# Fitting an antibody to a phage protein

A tryptophan sits in a loop of our target, a phage protein from Lactobacillaceae, with a lysine, an aspartate and several helices close by. An antibody Fv is modelled against this patch.

Target: MNIKVNDKEFELNFGIGFLRELDKVAGVDVQGISMGMALTRTLPALKGWDMLALINALYCATHADNPRPSYDDVANAVGSQTDKQIEKLFTDVLAELKKSPVVRFSVNKLTQN

Starting antibody: VH: QVQLQESGPGLVAPSQSLSITCTVSGFSDTYYGDNWVRQPPGKGLEWLGMITFFGSEFYNSALKSRLSISKDNSKSQVFLKMNSLHTDDTARYYCARQKELIIDYWGQGTTLTVSS VL: DIVLTQSPASLSASVGETVTITCRASGNIEFFLAWYQQKQGKSPQLLVYYIFQLEDGVPSRFSGSGSGTQYSLKINSLQPEDFGSYYCQHADETSVTFGGGTKLEIK

Predicted structure:
């Protein structure tokens, strides 16, 4: 999956680097230490059509691009799209997360003790 | 801080149409989806549909042919329309804010009675 | 499409008792299950989200649990203010569904 930012194409990667980036942006800070809970907030937010969660996920998925787009450039690229294009971004990101083995493993752990 | 208030007709005859307005207040920079849920007297909650902040609409499949949800972001209003009313549509109608996959704020609801 | 089957439909219990309400899902709902309380004449209020997370201000005598297709809401040391109706809820990208409800009456 790619996104276009400032007329440039960027490849998205939803592997382990994505989860690390997501923890930095959307993680829960307990007693001053991140607990790596970002996926428990981000996944239901994406499924609930949360625009900030979409921007965070797209930006975190650019972690392997060189040069990498900035957060603000990703946010502006998403914000300039039509409603149909934004809906497609949500469904495409959710489809990529379903394919990601590291995301599936993390989700399975959220449903256990 | 967040408030949702439903405004509707109260009493409507069968075969006519329902129109309910939900007015949202208490924030200016945060946009969420809106849900419509009804509850017949003495019965459970029934989800009717939702509209995302960017305008995508999803409906209860059993009621979809009779429902329309729309919004006006400039006025912070969400609208429910239901056609071809039956006496079984008598219920309290709620608008409610969606956060993630849960409903975090509910209006007080407005009662609709469908009766001759 | 997911169906949530809630049991029991009604329950009578005394103050101080522990009660358990169950919710069975017809398919995989991952961790996207919530519980709502509705006191008579009031709007529903969120109690528990994503199986076991307590909403802010909810007393610790409430707890959620479950996995797979079987989920429970437990109320320890029942209080007079706990009577009312309880609903489980699931949602995905395009739909929301509620269980049929459980009416909790205080003896």
């Amino acid at each position: 999956m790619n996104i276009k930012v400032n007329d440039k194409e960027f490849e998205l990667n939803f592997g382990i680097g994505f989860l690390r980036e997501l923890d930095k942006v959307a993680g829960v800070d307990v007693q001053g230490i991140s607990m790596g809970m970002a996926l428990t907030r981000t996944l239901p937010a994406l499924k609930g059509w949360d625009m900030l969660a979409l921007i965070n996920a797209l930006y975190c998925a650019t972690h392997a691009d060189n040069p990498r787009p900035s957060y603000d450039d990703v946010a502006n690229a998403v914000g300039s799209q039509t409603d149909k294009q934004i809906e497609k971004l949500f469904t495409d990101v959710l489809a990529e997360l379903k394919k990601s083995p590291v995301v599936r493993f993390s989700v399975n752990k959220l449903t256990q003790n | 801080q967040v408030q949702l208030q439903e405004s509707g007709p109260g009493l409507v005859a069968p075969s006519q149409s329902l129109s309910i307005t939900c007015t949202v207040s208490g924030f200016s920079d945060t946009y969420y989806g809106d849900n419509w849920v009804r509850q017949p007297p003495g019965k459970g909650l029934e989800w009717l549909g939702m509209i995302t902040f960017f305008g995508s609409e999803f409906y209860n499949s059993a009621l979809k042919s009779r429902l329309s949800i729309s919004k006006d972001n400039s006025k912070s209003q969400v609208f429910l329309k239901m056609n071809s009313l039956h006496t079984d549509d008598t219920a309290r109608y709620y608008c409610a804010r969606q956060k993630e996959l849960i409903i975090d704020y509910w209006g007080q609801g407005t009662t609709l009675t469908v009766s001759s | 499409d997911i169906v949530l089957t809630q049991s029991p439909a009604s329950l009578s219990a005394s103050v101080g008792e522990t009660v358990t309400i169950t919710c069975r899902a017809s398919g995989n709902i991952e961790f996207f299950l919530a519980w709502y309380q509705q006191k008579q004449g009031k709007s529903p209020q969120l109690l528990v989200y994503y199986i076991f997370q307590l909403e802010d201000g909810v007393p610790s005598r409430f707890s959620g649990s479950g996995s797979g297709t079987q989920y429970s809401l437990k109320i320890n040391s029942l209080q007079p203010e706990d009577f009312g109706s309880y609903y489980c809820q699931h949602a995905d990208e395009t739909s929301v569904t509620f269980g049929g409800g459980t009416k909790l009456e205080i003896k």

Nobody has measured binding here: structures and outcomes alike are computed predictions. Each design modifies the best one so far, called the template. Numbering is sequential along each chain, not by an antibody scheme, and residues without a chain label belong to the target.

## Design 1

Problem: Heavy-chain Glu100 rests against Pro44 and Ala45. Will the target be bound less tightly with histidine in its place?

Solution: No, more tightly, the prediction says, and this becomes the template. Histidine keeps both contacts and hydrogen-bonds to Asp50, though heavy-chain Phe53 leaves Met51 and heavy-chain Phe58 leaves Trp49. The aspartate probably prefers a hydrogen-bond donor to another negative charge.

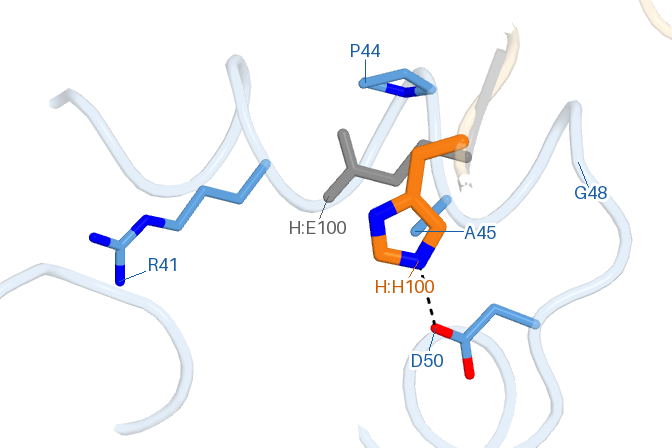
Heavy-chain Glu100 (gray) and its histidine replacement (orange), with target Pro44, Ala45 and Asp50 in blue. Throughout, dashed lines are the polar contacts of just the one model drawn; the discussion ignores those that don't recur across predictions.

## Design 2

Problem: Light-chain Glu93 forms a salt bridge with Lys47, touches Leu94 and makes a backbone hydrogen bond to Trp49. Could isoleucine in its place give a tighter hold?

Solution: No, the predicted hold is far looser, and the template stays. No reliable pose emerges, but losing the charge that pairs with Lys47 is a plausible cause.

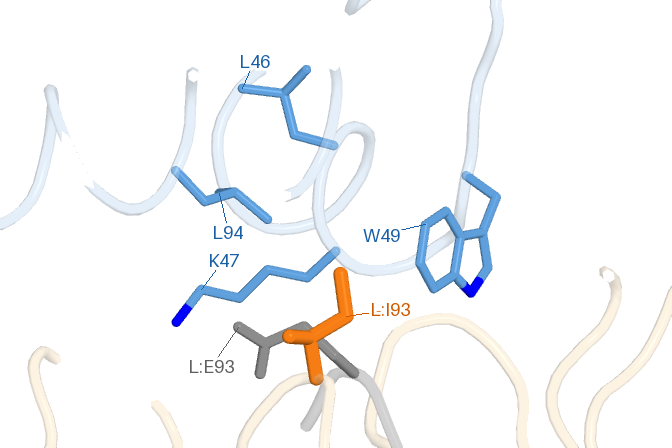
Isoleucine in place of light-chain Glu93, with Lys47, Trp49 and Leu94.

## Design 3

Problem: Heavy-chain Tyr32 grazes Asp50, and light-chain Phe52 lies against Asn113. Are glutamine and methionine, respectively, likely to make the antibody stickier?

Solution: No, it is predicted to be less sticky, so neither is kept. Glutamine meets Gly48, while methionine finds no lasting partner. Either lost ring could be responsible.

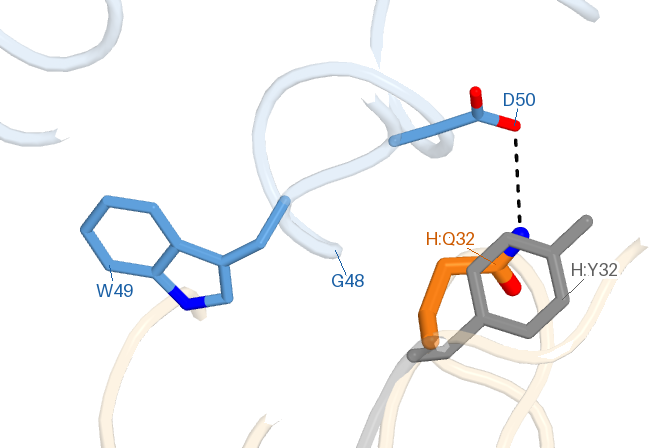
Glutamine in place of heavy-chain Tyr32, with Gly48, Trp49 and Asp50.

## Design 4

Problem: Histidine goes in place of heavy-chain Tyr31, which has no stable contact, and arginine in place of heavy-chain Ser56, which hydrogen-bonds to Glu87. Where does this design land relative to the template?

Solution: Above it in predicted binding, and both replacements carry forward. Arginine forms a salt bridge with Glu87, and histidine brushes Trp49. Heavy-chain Phe53 and Phe58 regain their lost contacts, while heavy-chain Phe54 leaves Ile86 and Phe90. The charge pair may explain the gain, but it is not tested alone.

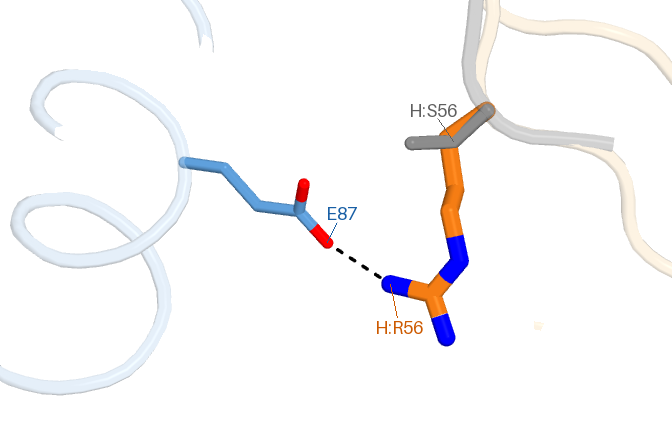
Arginine in place of heavy-chain Ser56, with Glu87.

## Design 5

Problem: Phenylalanine replaces heavy-chain Tyr32, which grazes Asp50, and histidine replaces heavy-chain Phe53, which touches Trp49 and Met51. Isoleucine replaces light-chain Phe32, which covers Leu43, Pro44 and Lys47, and proline replaces light-chain Tyr50, also on Pro44. Will the target be bound less tightly?

Solution: Yes, far less tightly by prediction, and all four are dropped. There is no dependable pose to inspect. Stripping two rings from around Pro44 may hurt, as may proline's constraint on the backbone.

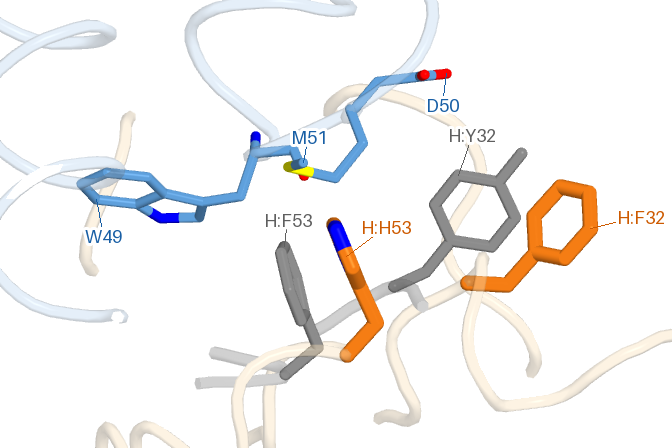
Histidine and phenylalanine in place of heavy-chain Phe53 and Tyr32, with Trp49, Asp50 and Met51.

## Design 6

Problem: Leucine replaces heavy-chain Phe54, which touches Trp49, Asp83 and Glu87, and isoleucine replaces heavy-chain Leu101, on Pro44 and Lys47. Tryptophan replaces light-chain Glu30, a salt-bridge partner of Lys47, and tyrosine replaces light-chain Phe32, on Leu43, Pro44 and Lys47. Could these give a tighter hold?

Solution: No, the modelled hold is much looser, and the template stands. The antibody cannot be placed with confidence. Three replacements surround Lys47, so disrupted packing and charge pairing there are reasonable suspects.

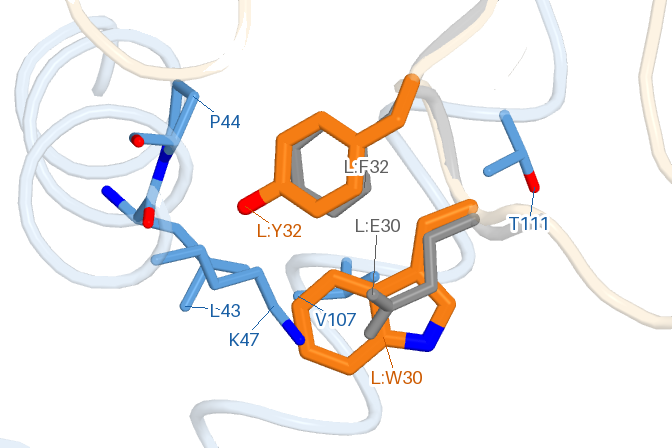
Tryptophan and tyrosine in place of light-chain Glu30 and Phe32, laid onto the template's pose beside Leu43, Pro44 and Lys47.

## Design 7

Problem: Leucine replaces heavy-chain Gly33, which has no regular partner; isoleucine replaces heavy-chain Thr52, on Trp49; and glutamine replaces heavy-chain Phe53, on Trp49 and Met51. Leucine also replaces light-chain Phe52, on Asn113. Is this likely to make the antibody stickier?

Solution: Yes, it is predicted to be stickier and becomes the template. Heavy-chain Leu33 reaches Gly48, isoleucine stays on Trp49, glutamine makes no lasting contact, and light-chain Leu52 only skims Asn113. Heavy-chain His31 now meets Asp50, and heavy-chain Phe54 gains Met51 and Ile86. Better nonpolar packing around the target's loop seems likely, though no single replacement can take the credit.

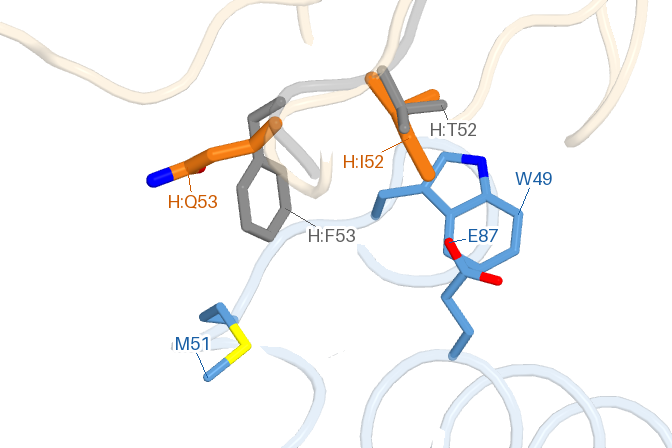
Glutamine and isoleucine in place of heavy-chain Phe53 and Thr52, with Trp49, Met51 and Glu87.

## Design 8

Problem: Serine replaces heavy-chain His31, on Asp50; tyrosine replaces heavy-chain Phe54, on Met51, Asp83, Ile86 and Phe90; and leucine replaces heavy-chain Phe58, on Trp49. Threonine replaces light-chain Phe31, on Thr40, Pro44 and Leu110. Where does this land relative to the template?

Solution: Below it in computed binding, so nothing carries forward. Serine scarcely reaches Asp50, tyrosine keeps only Met51 and Asp83, leucine loses Trp49, and threonine touches just Thr111. Thinner packing at several sites probably adds up.

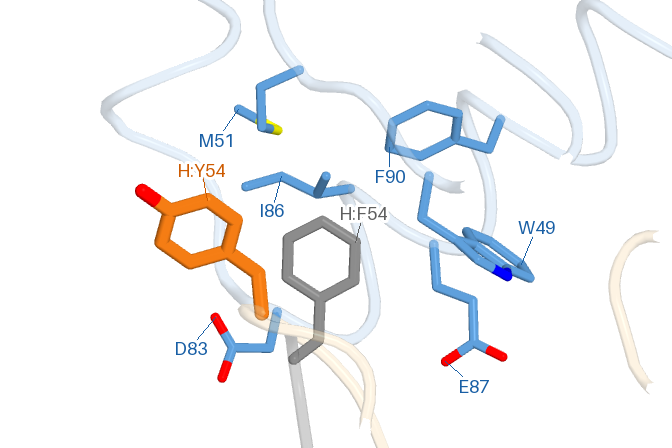
Tyrosine in place of heavy-chain Phe54, with Met51, Asp83, Ile86 and Phe90.

## Design 9

Problem: Heavy-chain Leu33 sits on Gly48, and light-chain Leu52 skims Asn113. Will the target be bound less tightly with methionine and phenylalanine in their respective places?

Solution: No, about equally tightly in the prediction, and the template stays. Methionine keeps Gly48, phenylalanine rests on Asn113, and light-chain Ile51 picks up Thr111. These extra contacts bring no evident benefit.

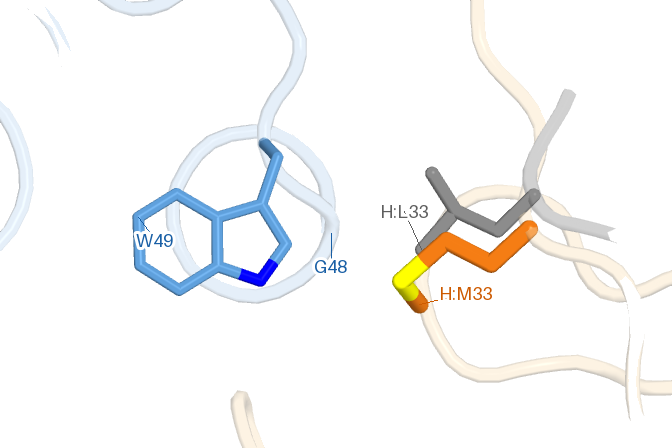
Methionine in place of heavy-chain Leu33, with Gly48 and Trp49.

## Design 10

Problem: Heavy-chain Phe54 nestles among Met51, Asp83, Ile86 and Phe90, while heavy-chain Leu101 touches Pro44 and Lys47. Could tyrosine and isoleucine, respectively, give a tighter hold?

Solution: No, a looser hold is predicted, and both are dropped. Isoleucine keeps both partners, but tyrosine merely brushes Trp49 and Met51. Light-chain Phe31 loses Thr40 as light-chain Ile51 gains Thr111. A hydroxyl may fit poorly in the largely nonpolar pocket, although isoleucine could share the blame.

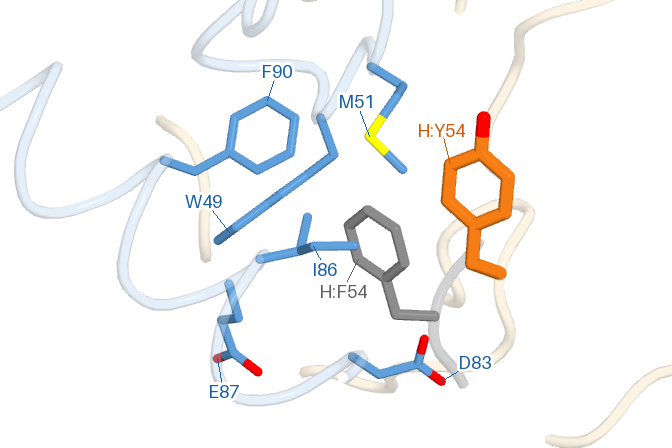
Tyrosine in place of heavy-chain Phe54, with Trp49, Met51, Ile86 and Phe90.

## Design 11

Problem: Tyrosine goes in place of heavy-chain Phe58, on Trp49, and isoleucine in place of heavy-chain Leu101, on Pro44 and Lys47. Is this pair likely to make the antibody stickier?

Solution: No, it is expected to be less sticky, so the template remains. Both keep their partners, and tyrosine adds a hydrogen bond to Glu87. Light-chain Phe31 trades Thr40 for Leu43, and light-chain Ile51 gains Thr111. The contacts do not explain the decline. Every design with this isoleucine fares worse, hinting that branching near the backbone fits badly, but it is never tested alone.

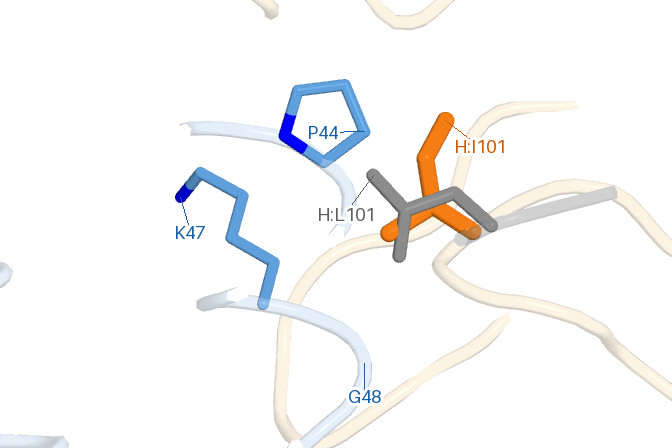
Isoleucine in place of heavy-chain Leu101, with Pro44, Lys47 and Gly48.

## Design 12

Problem: Light-chain Glu30 and Glu93 both form salt bridges with Lys47. The first also touches Val107, the second Trp49 and Leu94. With serine and phenylalanine in their respective places, where does the design land?

Solution: Below the template in predicted binding, and it is set aside. Serine only grazes Val107 and Thr111. Phenylalanine keeps the backbone hydrogen bond to Trp49 and spreads over Lys47, Trp49, Phe90, Thr91 and Leu94, while light-chain Asp92 pairs with Lys47. Apparently these gains cannot repay the loss of both glutamates.

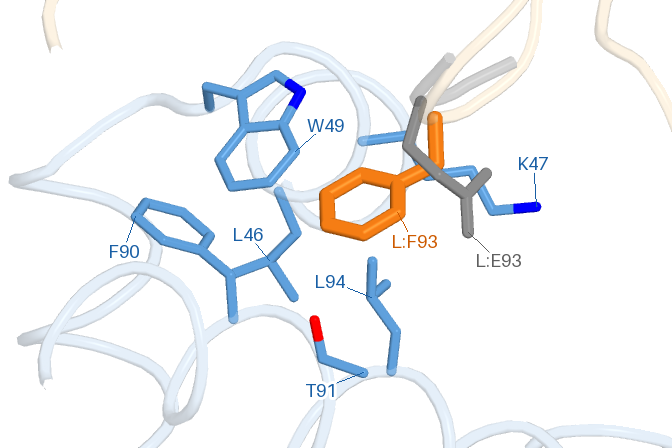
Phenylalanine in place of light-chain Glu93, with Lys47, Trp49, Phe90 and Leu94.

## Design 13

Problem: Heavy-chain His31 lies against Asp50. Will the target be bound less tightly with phenylalanine in its place?

Solution: No, about equally tightly as modelled, so histidine stays. Phenylalanine also lies against Asp50, suggesting that this contact does not depend on a polar ring.

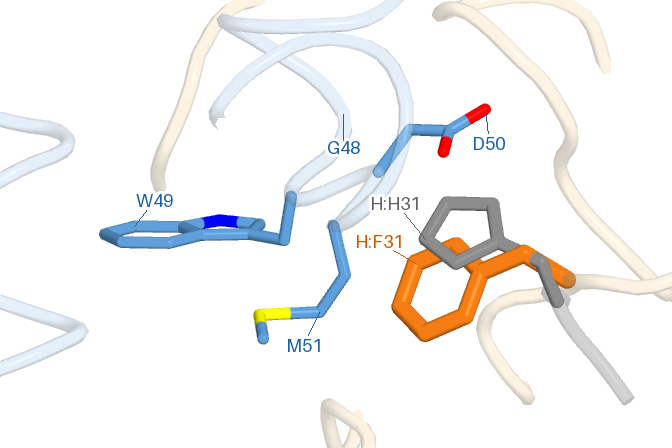
Phenylalanine in place of heavy-chain His31, with Trp49, Asp50 and Met51.

## Design 14

Problem: Heavy-chain Leu101 leans on Pro44 and Lys47. Could lysine in its place give a tighter hold?

Solution: No, the computed hold is far looser, and leucine stays. Lysine touches the same residues, light-chain Phe31 trades Thr40 for Leu43 and Val107, and light-chain Ile51 gains Thr111. The likely cost is a positive charge pressed against nonpolar Pro44 and positive Lys47.

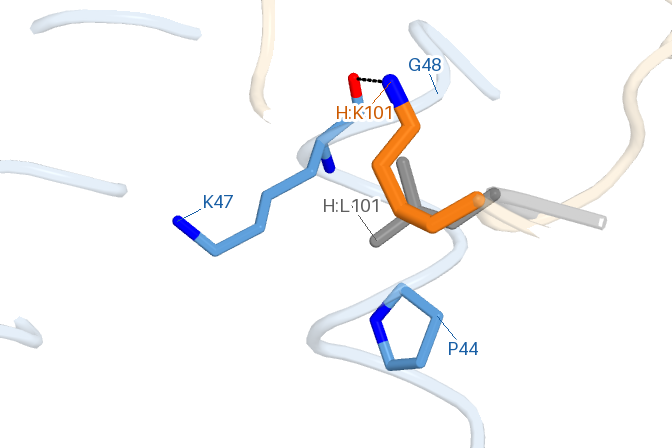
Lysine in place of heavy-chain Leu101, with Pro44, Lys47 and Gly48.

## Design 15

Problem: Phenylalanine goes in place of heavy-chain Leu33, on Gly48, and isoleucine in place of light-chain Phe31, on Thr40, Pro44 and Leu110. Is this likely to make the antibody stickier?

Solution: No, less sticky by prediction, and neither is kept. The new ring touches Gly48 and Trp49, but isoleucine only skims Pro44 and Thr111, and heavy-chain Leu101 loses Pro44. Poorer coverage of that proline, from either replacement, may be the cause.

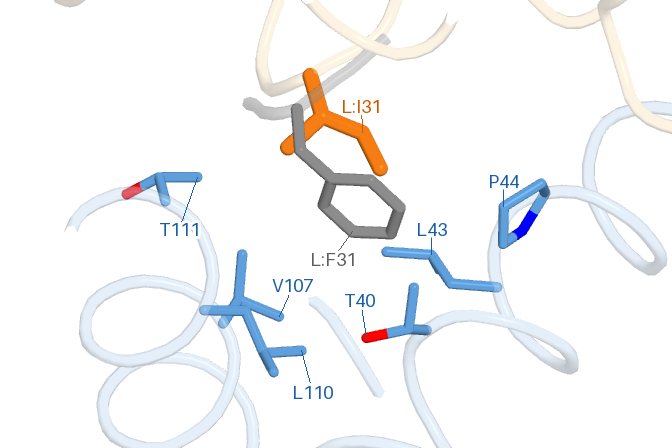
Isoleucine in place of light-chain Phe31, with Thr40, Pro44, Leu110 and Thr111.

## Design 16

Problem: Light-chain Phe31 spans Thr40, Pro44 and Leu110. Where does a design with tyrosine in its place land?

Solution: On par in predicted binding, so the template stands. Tyrosine hydrogen-bonds to the backbone of Thr40 and touches Thr40, Pro44, Val107 and Thr111. The ring probably does the same job, with the new bond offsetting the cost of pulling a hydroxyl from water.

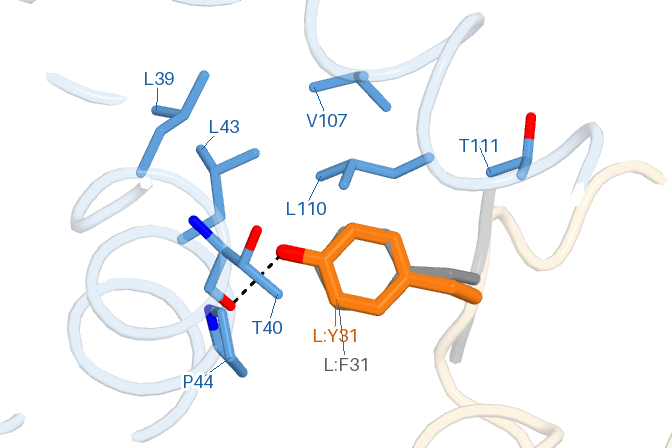
Tyrosine in place of light-chain Phe31, with Thr40, Pro44, Val107 and Thr111.

## What this target wants

Design 7 is the best overall, with a confidently modelled interface and far better predicted binding than the start. It carries the heavy-chain replacements His31, Leu33, Ile52, Gln53, Arg56 and His100, plus light-chain Leu52.

Final antibody: VH: QVQLQESGPGLVAPSQSLSITCTVSGFSDTHYLDNWVRQPPGKGLEWLGMIIQFGREFYNSALKSRLSISKDNSKSQVFLKMNSLHTDDTARYYCARQKHLIIDYWGQGTTLTVSS VL: DIVLTQSPASLSASVGETVTITCRASGNIEFFLAWYQQKQGKSPQLLVYYILQLEDGVPSRFSGSGSGTQYSLKINSLQPEDFGSYYCQHADETSVTFGGGTKLEIK

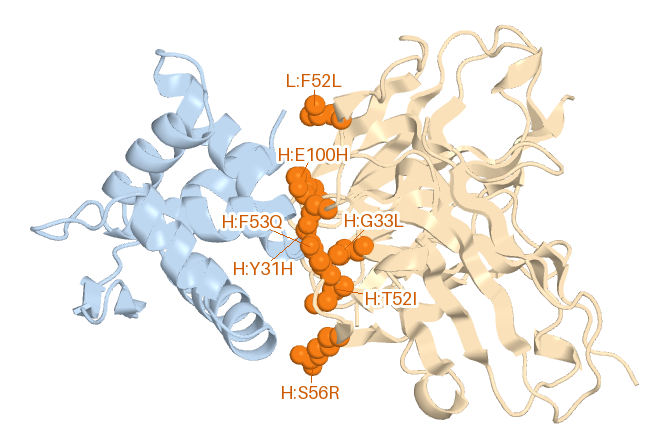
The final complex, with the target pale blue, the antibody pale orange and the replaced side chains as orange spheres.

The predictions favor complementary partners for the target's charges: light-chain Glu30 and Glu93 for Lys47, heavy-chain Arg56 for Glu87, and heavy-chain His100 for Asp50. Only the last is a gain traced to a single replacement.

Between those charges, they favor nonpolar packing. Heavy-chain Leu101 and the rings of light-chain Phe31, Phe32 and Tyr50 surround Pro44. Heavy-chain Leu33, Ile52 and Phe58 cover Gly48 and Trp49, and heavy-chain Phe54 fits against Met51, Ile86 and Phe90. There is room for tyrosine at light-chain position 31 and phenylalanine at heavy-chain position 31.

They argue most clearly against lysine at heavy-chain position 101 and isoleucine at light-chain position 93. Combined replacements also cast doubt on tyrosine at heavy-chain position 54, isoleucine at heavy-chain position 101, and removing the light-chain rings around Pro44.